Substitutions in a minibinder against a HEAT repeat protein

The target is a HEAT repeat domain-containing protein from Gammaproteobacteria, and the sequence used may be one domain of it. The site is mostly helical, mixing aromatic side chains with lysines and an arginine.

Target sequence: MTLEQAIANWDGKSASDIKEIYQRHCGTDSFTASLIKSLAPGDLQIGASWLLKHYLENNNTLDSDQLSAIYQSLSALGHWQARLHILQCIPMMPIGKPETKTVEGFLRSCLADSNKFIRAWAYNGFFELAMQYPEYRPETRQFFDMALRDEAPSVKARIRNIMQSSAYQKAFED

Starting minibinder, 65 residues: MSEEFEKFMREFRRIAKEKGVSEKDTQEFIDIVYINYGWAESEAYQKIIKLFKKLSFEELKKIFA

All structures and binding effects here come from computation, and none is measured. Substitutions are always in the binder, and each trial is compared with its parent, the best design so far.

Trial 1. What is the binding consequence of Glu28 to Asp, Trp39 to Gly and Glu41 to Asn?

Prediction: Decline. In the parent, Glu28 in helix 2 rests on target Pro153. In the following loop, Trp39 contacts target Trp10, Trp50 and His85, and Glu41 sits near the like charge of target Glu57. The variant cannot be placed reliably. Glycine may loosen the loop, but its effect is not isolated.

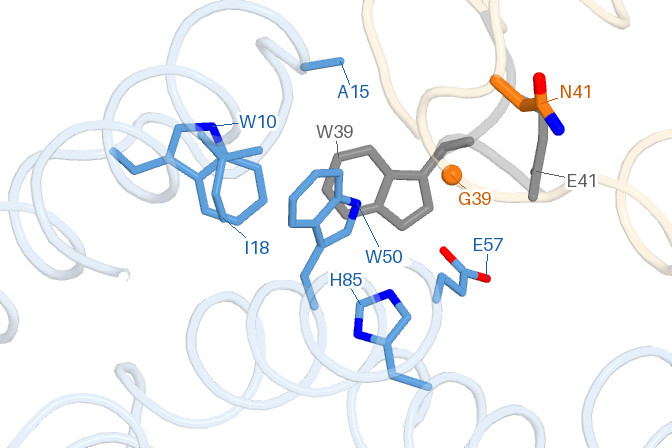
Trp39 to Gly and Glu41 to Asn, with old side chains gray, new ones orange, and target residues including Trp10, Trp50, Glu57 and His85 blue. Here and below, any dashes link polar atoms that lie close in one sampled model; the text follows the consensus of the predictions, so the two can differ.

Trial 2. Do Glu4 to Met and Tyr34 to Asn compromise binding?

Prediction: Yes, they do. Glu4 in helix 1 hydrogen bonds to the backbone of target Ala15, and Tyr34 in helix 2 lies against target Trp80, Leu84 and Phe117. No dependable complex emerges, perhaps because methionine cannot replace that bond and asparagine is too small and polar for the hydrophobic patch.

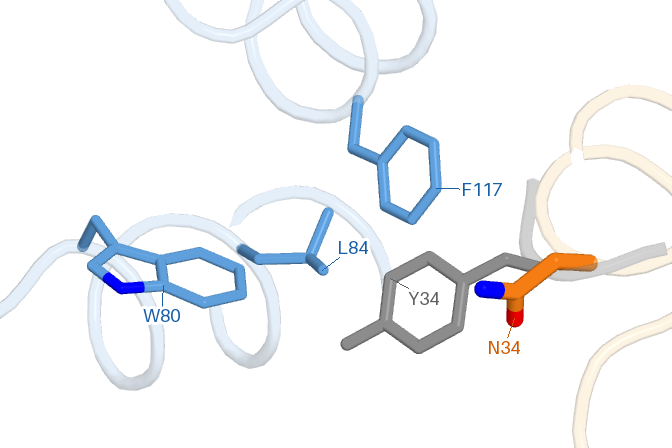
Tyr34 to Asn beside target Trp80, Leu84 and Phe117.

Trial 3. Do Asn36 to Tyr and Ala40 to Val affect binding?

Prediction: They seem to, as binding weakens. Asn36 in helix 2 hydrogen bonds to target Arg158, and Ala40 in the loop meets target Trp50. Both replacements are bulkier and may crowd the interface, though the variant's placement is uncertain.

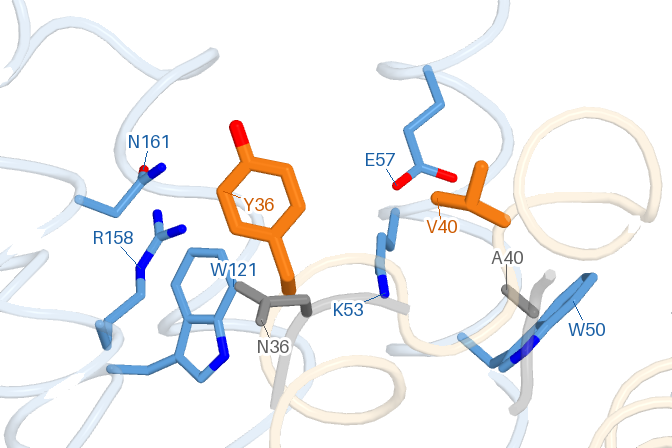
Asn36 to Tyr and Ala40 to Val near target Trp50, Trp121 and Arg158.

Trial 4. Would you agree that Ile35 to Arg, Ala40 to Phe and Ser42 to Met make a better binder?

Prediction: Disagree; it binds worse. Ile35 in helix 2 nestles among target Phe117, Ala120, Ser154 and Arg158, whereas Ser42 in helix 3 has no lasting contact. The new contacts are unresolved. Arginine could be repelled by target Arg158, and phenylalanine could crowd target Trp50.

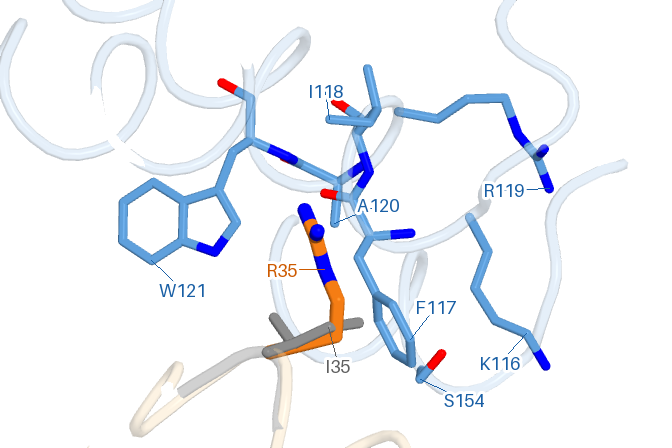
Ile35 to Arg, overlaid on the parent's pose, with target Phe117, Ala120, Trp121 and Ser154.

Trial 5. What do Glu28 to Phe and Ile35 to Trp do to affinity?

Prediction: They lower it. Large rings replace the side chains that meet target Pro153 and the pocket beside target Phe117, and no convincing bound arrangement results. Tryptophan may be too big for that pocket, although either substitution could be responsible.

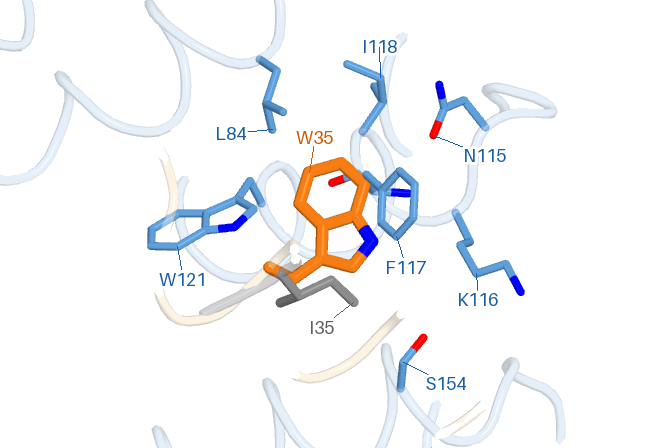
Ile35 to Trp, overlaid on the parent's pose, with target Phe117, Trp121 and Ser154.

Trial 6. With Glu4 to Ser and Asp31 to Tyr, does the variant bind more tightly than the parent?

Prediction: No, less tightly. Asp31 in helix 2 touches target Phe117 and forms a salt bridge with target Lys116. Tyrosine lacks the charge for that bridge, and serine may be too short to reach target Ala15. Both explanations are inferences, since the variant has no reliable placement.

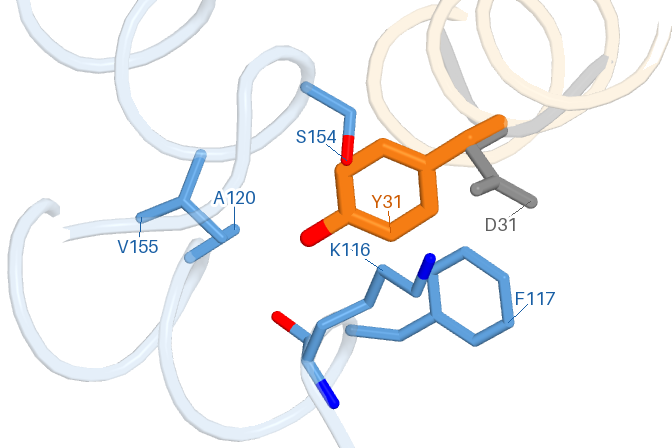
Asp31 to Tyr, overlaid on the parent's pose, with target Lys116 and Phe117.

Trial 7. What is the binding consequence of Asn36 to Asp and Trp39 to Asp?

Prediction: Improvement, and a large one. At binder position 36, the hydrogen bond to target Arg158 becomes a salt bridge. Asp39 only grazes target Ala15, Trp50 and His85, giving up the tryptophan's packing and hydrogen bond. Binder Ala40 eases off target Trp50, while Glu4 gains a hydrogen bond to the backbone of target Ser16. The new charge pair is a plausible cause, but neither substitution is tested alone. Both are carried forward.

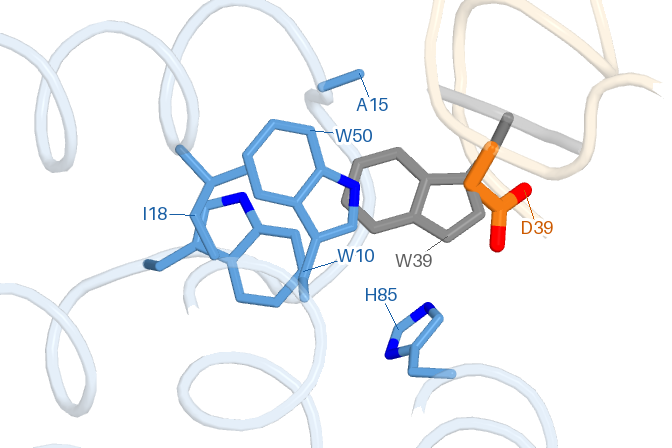
Trp39 to Asp near target Trp10, Ala15, Trp50 and His85.

Trial 8. Do Ala40 to Leu and Glu41 to Arg compromise binding?

Prediction: Yes, severely. Both loop positions only brush the target in the parent. Leu40 now packs against target Trp10, Lys13, Ala15 and Trp50, and Arg41 pairs with target Glu57 but approaches the positive target Lys53. Meanwhile, helix 1 loses its hydrogen bonds to the backbone of target Lys13 and Ser16. That loss and the repulsion may outweigh the added contacts.

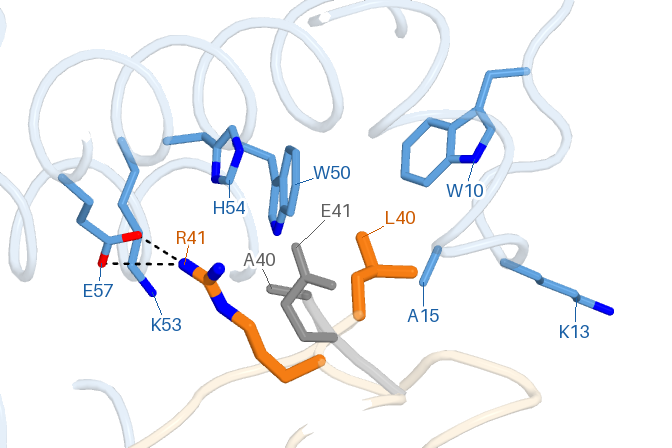
Ala40 to Leu and Glu41 to Arg, with the parent overlaid on the new pose, near target Trp50, Lys53 and Glu57.

Trial 9. Do Glu3 to Tyr, Glu18 to Lys and Glu28 to Asp affect binding?

Prediction: They seem to, as binding improves. In helix 1, Tyr3 keeps the backbone hydrogen bond and packing with target Lys13, adds packing on target Ser14, and removes a negative charge from beside target Asp11. Binder Met1 also gains a backbone hydrogen bond to target Lys13. Position 18 has no steady contact before or after, and Asp28 still rests on target Pro153. The contacts point to Tyr3 without isolating it. All three substitutions pass into the new parent.

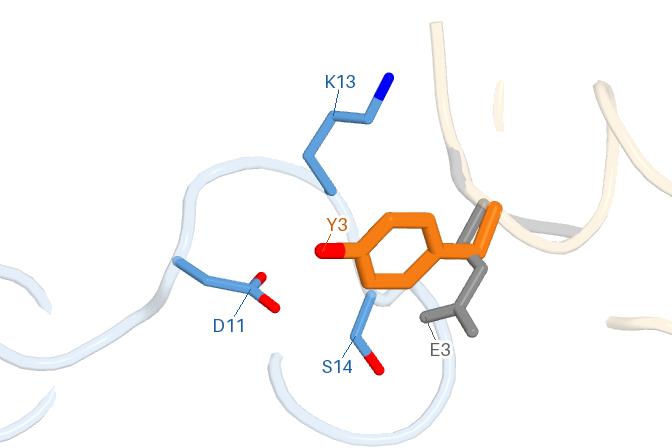
Glu3 to Tyr beside target Asp11, Lys13 and Ser14.

Trial 10. Would you agree that Met9 to Ala and Lys24 to Glu make a better binder?

Prediction: Disagree; it is about equal. Position 9 in helix 1 makes no lasting contact either way, and position 24 in helix 2 loses only a faint touch on target Pro153. Binder Asp39 also loses a backbone hydrogen bond to target Trp50, apparently at little cost. The parent stays.

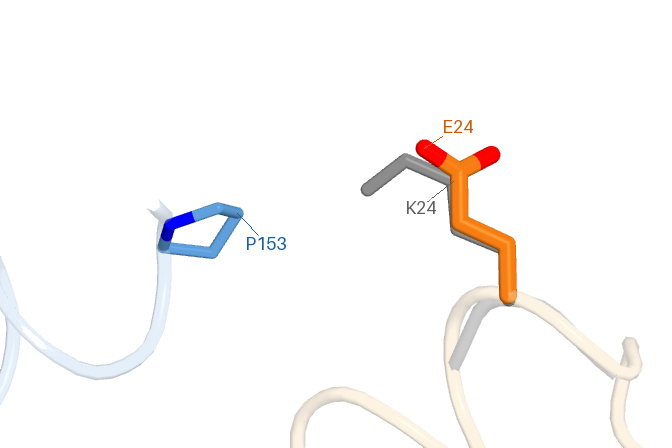
Lys24 to Glu near target Pro153.

Trial 11. What do Lys24 to Glu, Ile32 to Val and Phe64 to Tyr do to affinity?

Prediction: Nothing meaningful. In helix 2, the shorter Val32 keeps contact with target Ser154 but lets go of target Ala157, suggesting some tolerance here. Glu24 again loses the light touch on target Pro153, and position 64 in helix 4 remains outside the interface. None is kept.

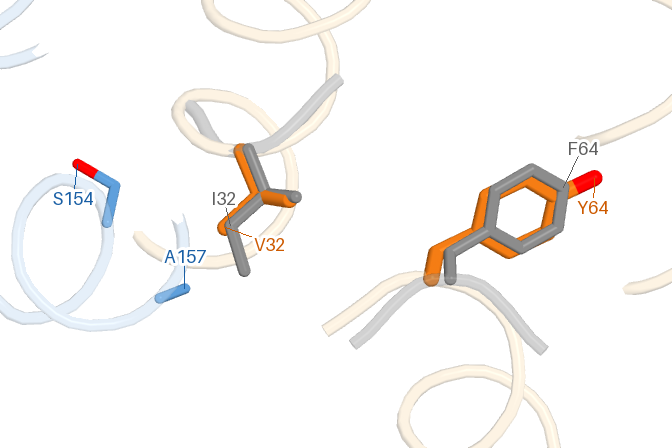
Ile32 to Val and Phe64 to Tyr, with target Ser154 and Ala157.

Trial 12. With Ser2 to Glu, Glu4 to Ile and Asp31 to Leu, is binding tighter?

Prediction: No, it is far weaker. Ser2, just before helix 1, only skims the target, but Glu4 hydrogen bonds to target Ala15 and Ser16, and Asp31 pairs with target Lys116. Hydrophobic side chains can supply neither interaction, which may be why no trustworthy complex appears.

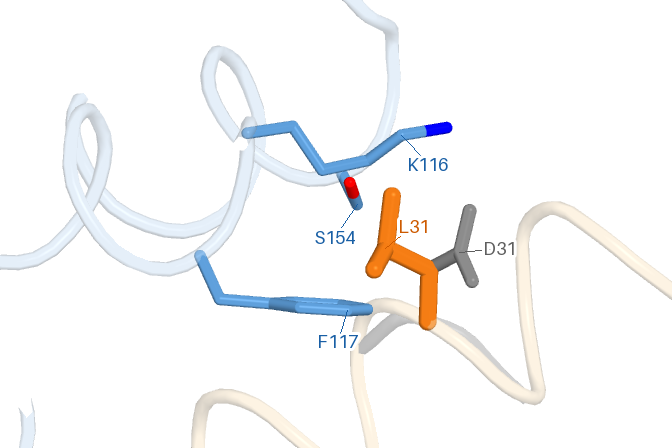
Asp31 to Leu, overlaid on the parent's pose, with target Lys116, Phe117 and Ser154.

Trial 13. What is the binding consequence of Tyr3 to Thr, Ile35 to Tyr and Glu41 to Asp?

Prediction: A steep decline. In the parent, Tyr3 lies on target Lys13 and Ser14, Ile35 fills the pocket by target Phe117, and Glu41 forms a salt bridge with target Lys19. The variant's position is uncertain. A ring may again overfill the pocket, though the two shortened side chains could contribute.

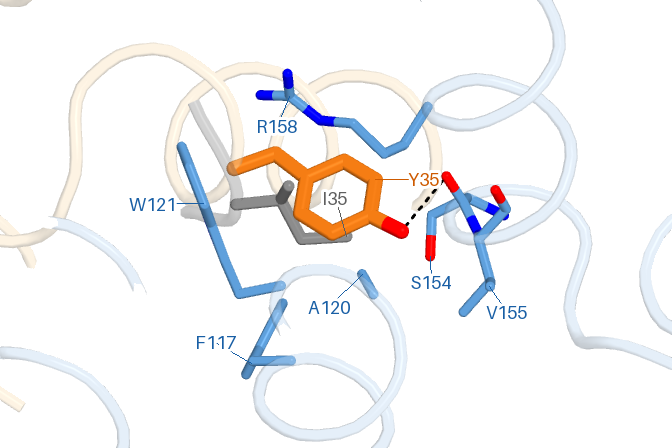
Ile35 to Tyr among target Phe117, Ala120, Trp121 and Arg158.

Trial 14. Do Tyr3 to Asp, Glu4 to Trp and Glu6 to Gln compromise binding?

Prediction: Yes, binding suffers. Asp3 keeps the backbone bond to target Lys13 and adds a hydrogen bond to target Ala15, but stops packing on that lysine. Trp4 trades hydrogen bonds for packing on target Ala15, Ser16 and Lys19, and Gln6 gives up a salt bridge with target Lys13. Binder Met1, Tyr34 and Asp39 also lose contacts. The new packing seems a poor exchange for helix 1's polar interactions.

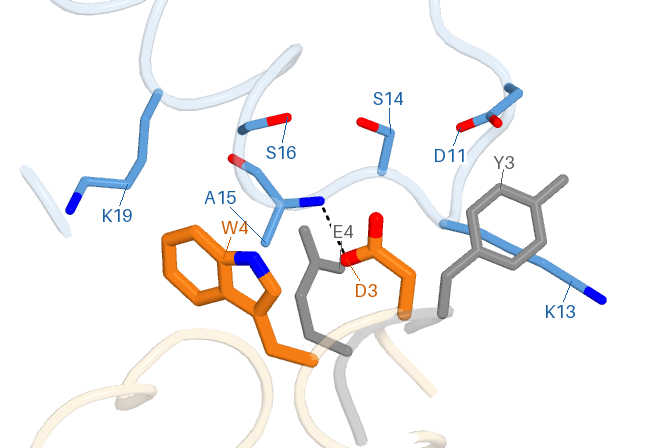
Glu4 to Trp and Tyr3 to Asp beside target Lys13, Ser14, Ala15 and Ser16.

Trial 15. Do Ser2 to Phe and Tyr34 to Trp affect binding?

Prediction: Apparently so; it weakens. Phe2 turns a glancing contact into packing on target Trp10, Lys13, Ala15 and Trp50, while Trp34 keeps the tyrosine's partners. Binder Asp39 gains a hydrogen bond to target Trp50 and a salt bridge with target Lys53. However, Met1 loses its hold on target Lys13 and Phe117, and Asp31 stops packing on target Lys116. The added bulk may disturb more useful contacts than it creates.

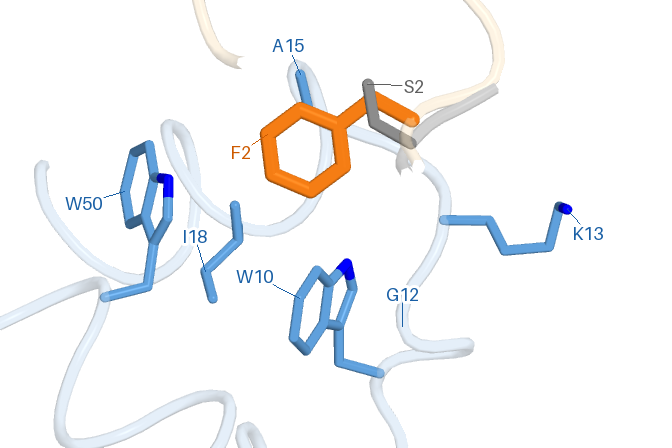
Ser2 to Phe near target Trp10, Lys13, Ala15 and Trp50.

Trial 16. Would you agree that Ile35 to Leu, Glu41 to Asp and binder Lys53 to Leu improve on the parent?

Prediction: Disagree; binding is about equal. Leu35 retains packing on target Phe117, Ala120 and Ser154 and the backbone bond to target Trp121, but no longer packs on that tryptophan or target Arg158. Asp41 touches target Ala15, Ser16 and Lys19 without the salt bridge, and binder Tyr34 slips off target Trp80. Position 53 in helix 3 has no steady contact. The pocket appears to accept a similar aliphatic side chain, and the parent is retained.

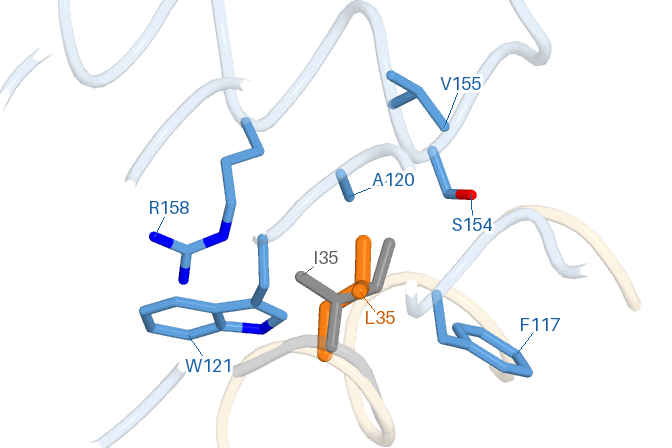
Ile35 to Leu among target Phe117, Ala120, Trp121 and Ser154.

Trial 17. What do Asp28 to Trp, Tyr34 to Phe and Ile35 to His do to affinity?

Prediction: They lower it sharply. Trp28 extends from target Pro153 to Ser154, and Phe34 keeps the same hydrophobic neighbours. His35 hydrogen bonds to target Ser154 but stops packing on target Ala120 and Trp121. The binder shifts, losing the Met1 contacts and the bridge from Glu6 to target Lys13. A polar ring may suit the pocket poorly, though the other substitutions could also drive the shift.

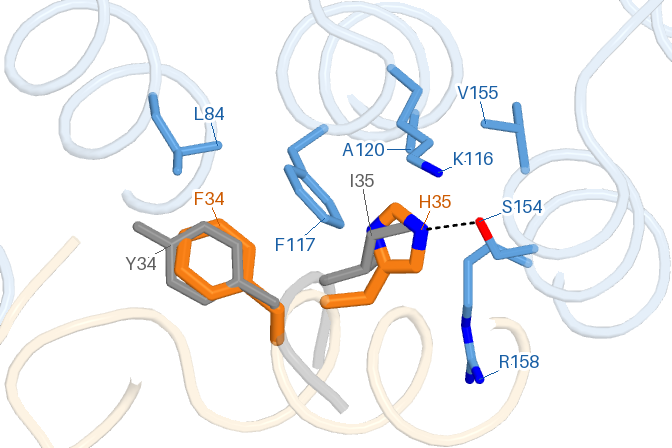
Ile35 to His and Tyr34 to Phe near target Leu84, Phe117, Ser154 and Arg158.

Trial 18. With Glu4 to Ala, Asp36 to Pro and Glu41 to Asn, does the variant bind more tightly?

Prediction: No, much less tightly. The substitutions remove the side chains that hydrogen bond to target Ala15 and Ser16 and pair with target Arg158 and Lys19. Proline may also distort helix 2. With no reliable bound structure, these effects cannot be separated.

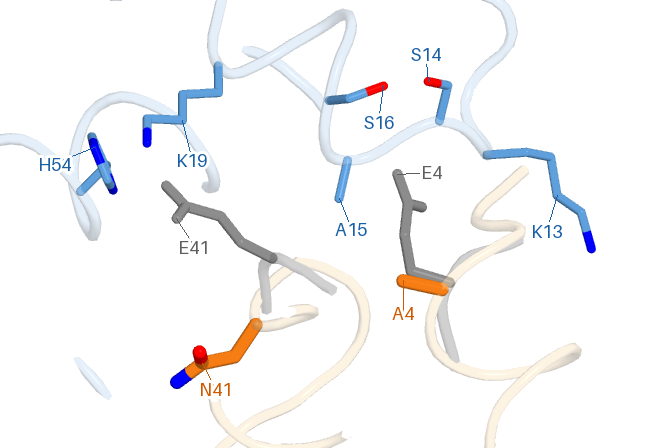
Glu4 to Ala and Glu41 to Asn, overlaid on the parent's pose, with target Ala15, Ser16 and Lys19.

Trial 19. What is the binding consequence of Asp28 to Ser, Tyr34 to Thr and Ala40 to Gln?

Prediction: A large decline. In the parent, Asp28 meets target Pro153, Tyr34 covers target Trp80, Leu84 and Phe117, and Ala40 just reaches target Ala15. The variant cannot be placed with confidence. Loss of the aromatic ring is a plausible cause, as in trial 2, but neither trial isolates it.

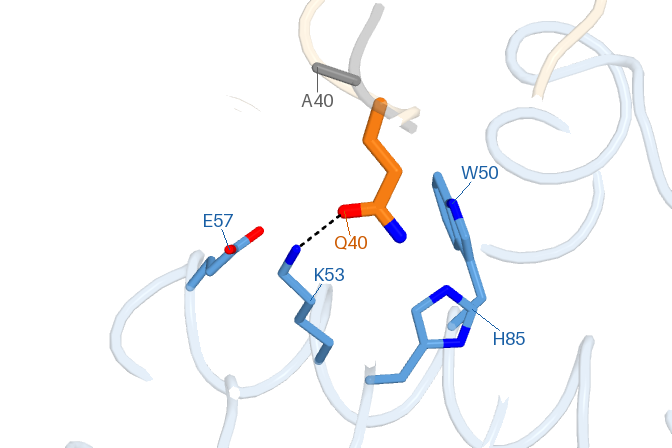
Ala40 to Gln near target Trp50, Lys53, Glu57 and His85.

The best design overall comes from trial 9 and carries Glu3 to Tyr, Glu18 to Lys, Glu28 to Asp, Asn36 to Asp and Trp39 to Asp. It is predicted to bind far better than the start, with a confidently modelled interface.

Final sequence: MSYEFEKFMREFRRIAKKKGVSEKDTQDFIDIVYIDYGDAESEAYQKIIKLFKKLSFEELKKIFA

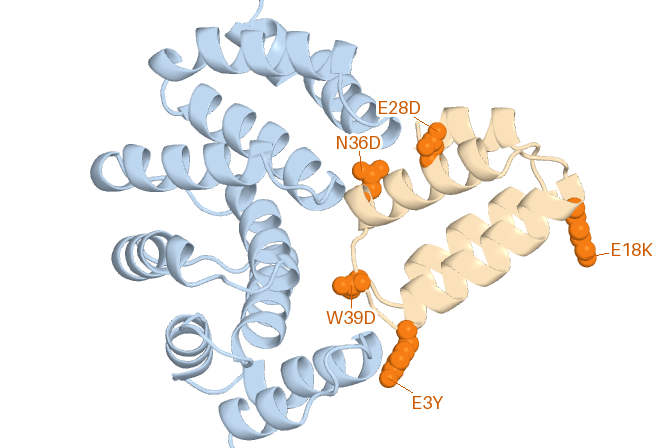
The final complex, with the target pale blue, the binder pale orange and side chains that differ from the start as orange spheres.

The predictions favor a binder whose helix 2 offers a hydrophobic centre flanked by acids. That means an aromatic residue at position 34, tyrosine in the best design, against target Trp80, Leu84 and Phe117, and isoleucine or leucine at position 35 in the adjoining pocket. Aspartates at positions 31 and 36 pair with target Lys116 and Arg158, while position 32 accepts isoleucine or valine. In helix 1, they favor Tyr3, Glu4 and Glu6, which together with Met1 hold target Lys13 through Ser16. The binder's loop does not need tryptophan at position 39 when aspartates occupy 36 and 39.

The predictions disfavor variants with rings or arginine at binder position 35, small polar residues at 34, larger residues at 40, or no acid at 4 or 31. Extra packing also fares poorly when it costs the binder's N-terminal hydrogen bonds. Because every trial combines substitutions, each of these preferences remains an inference.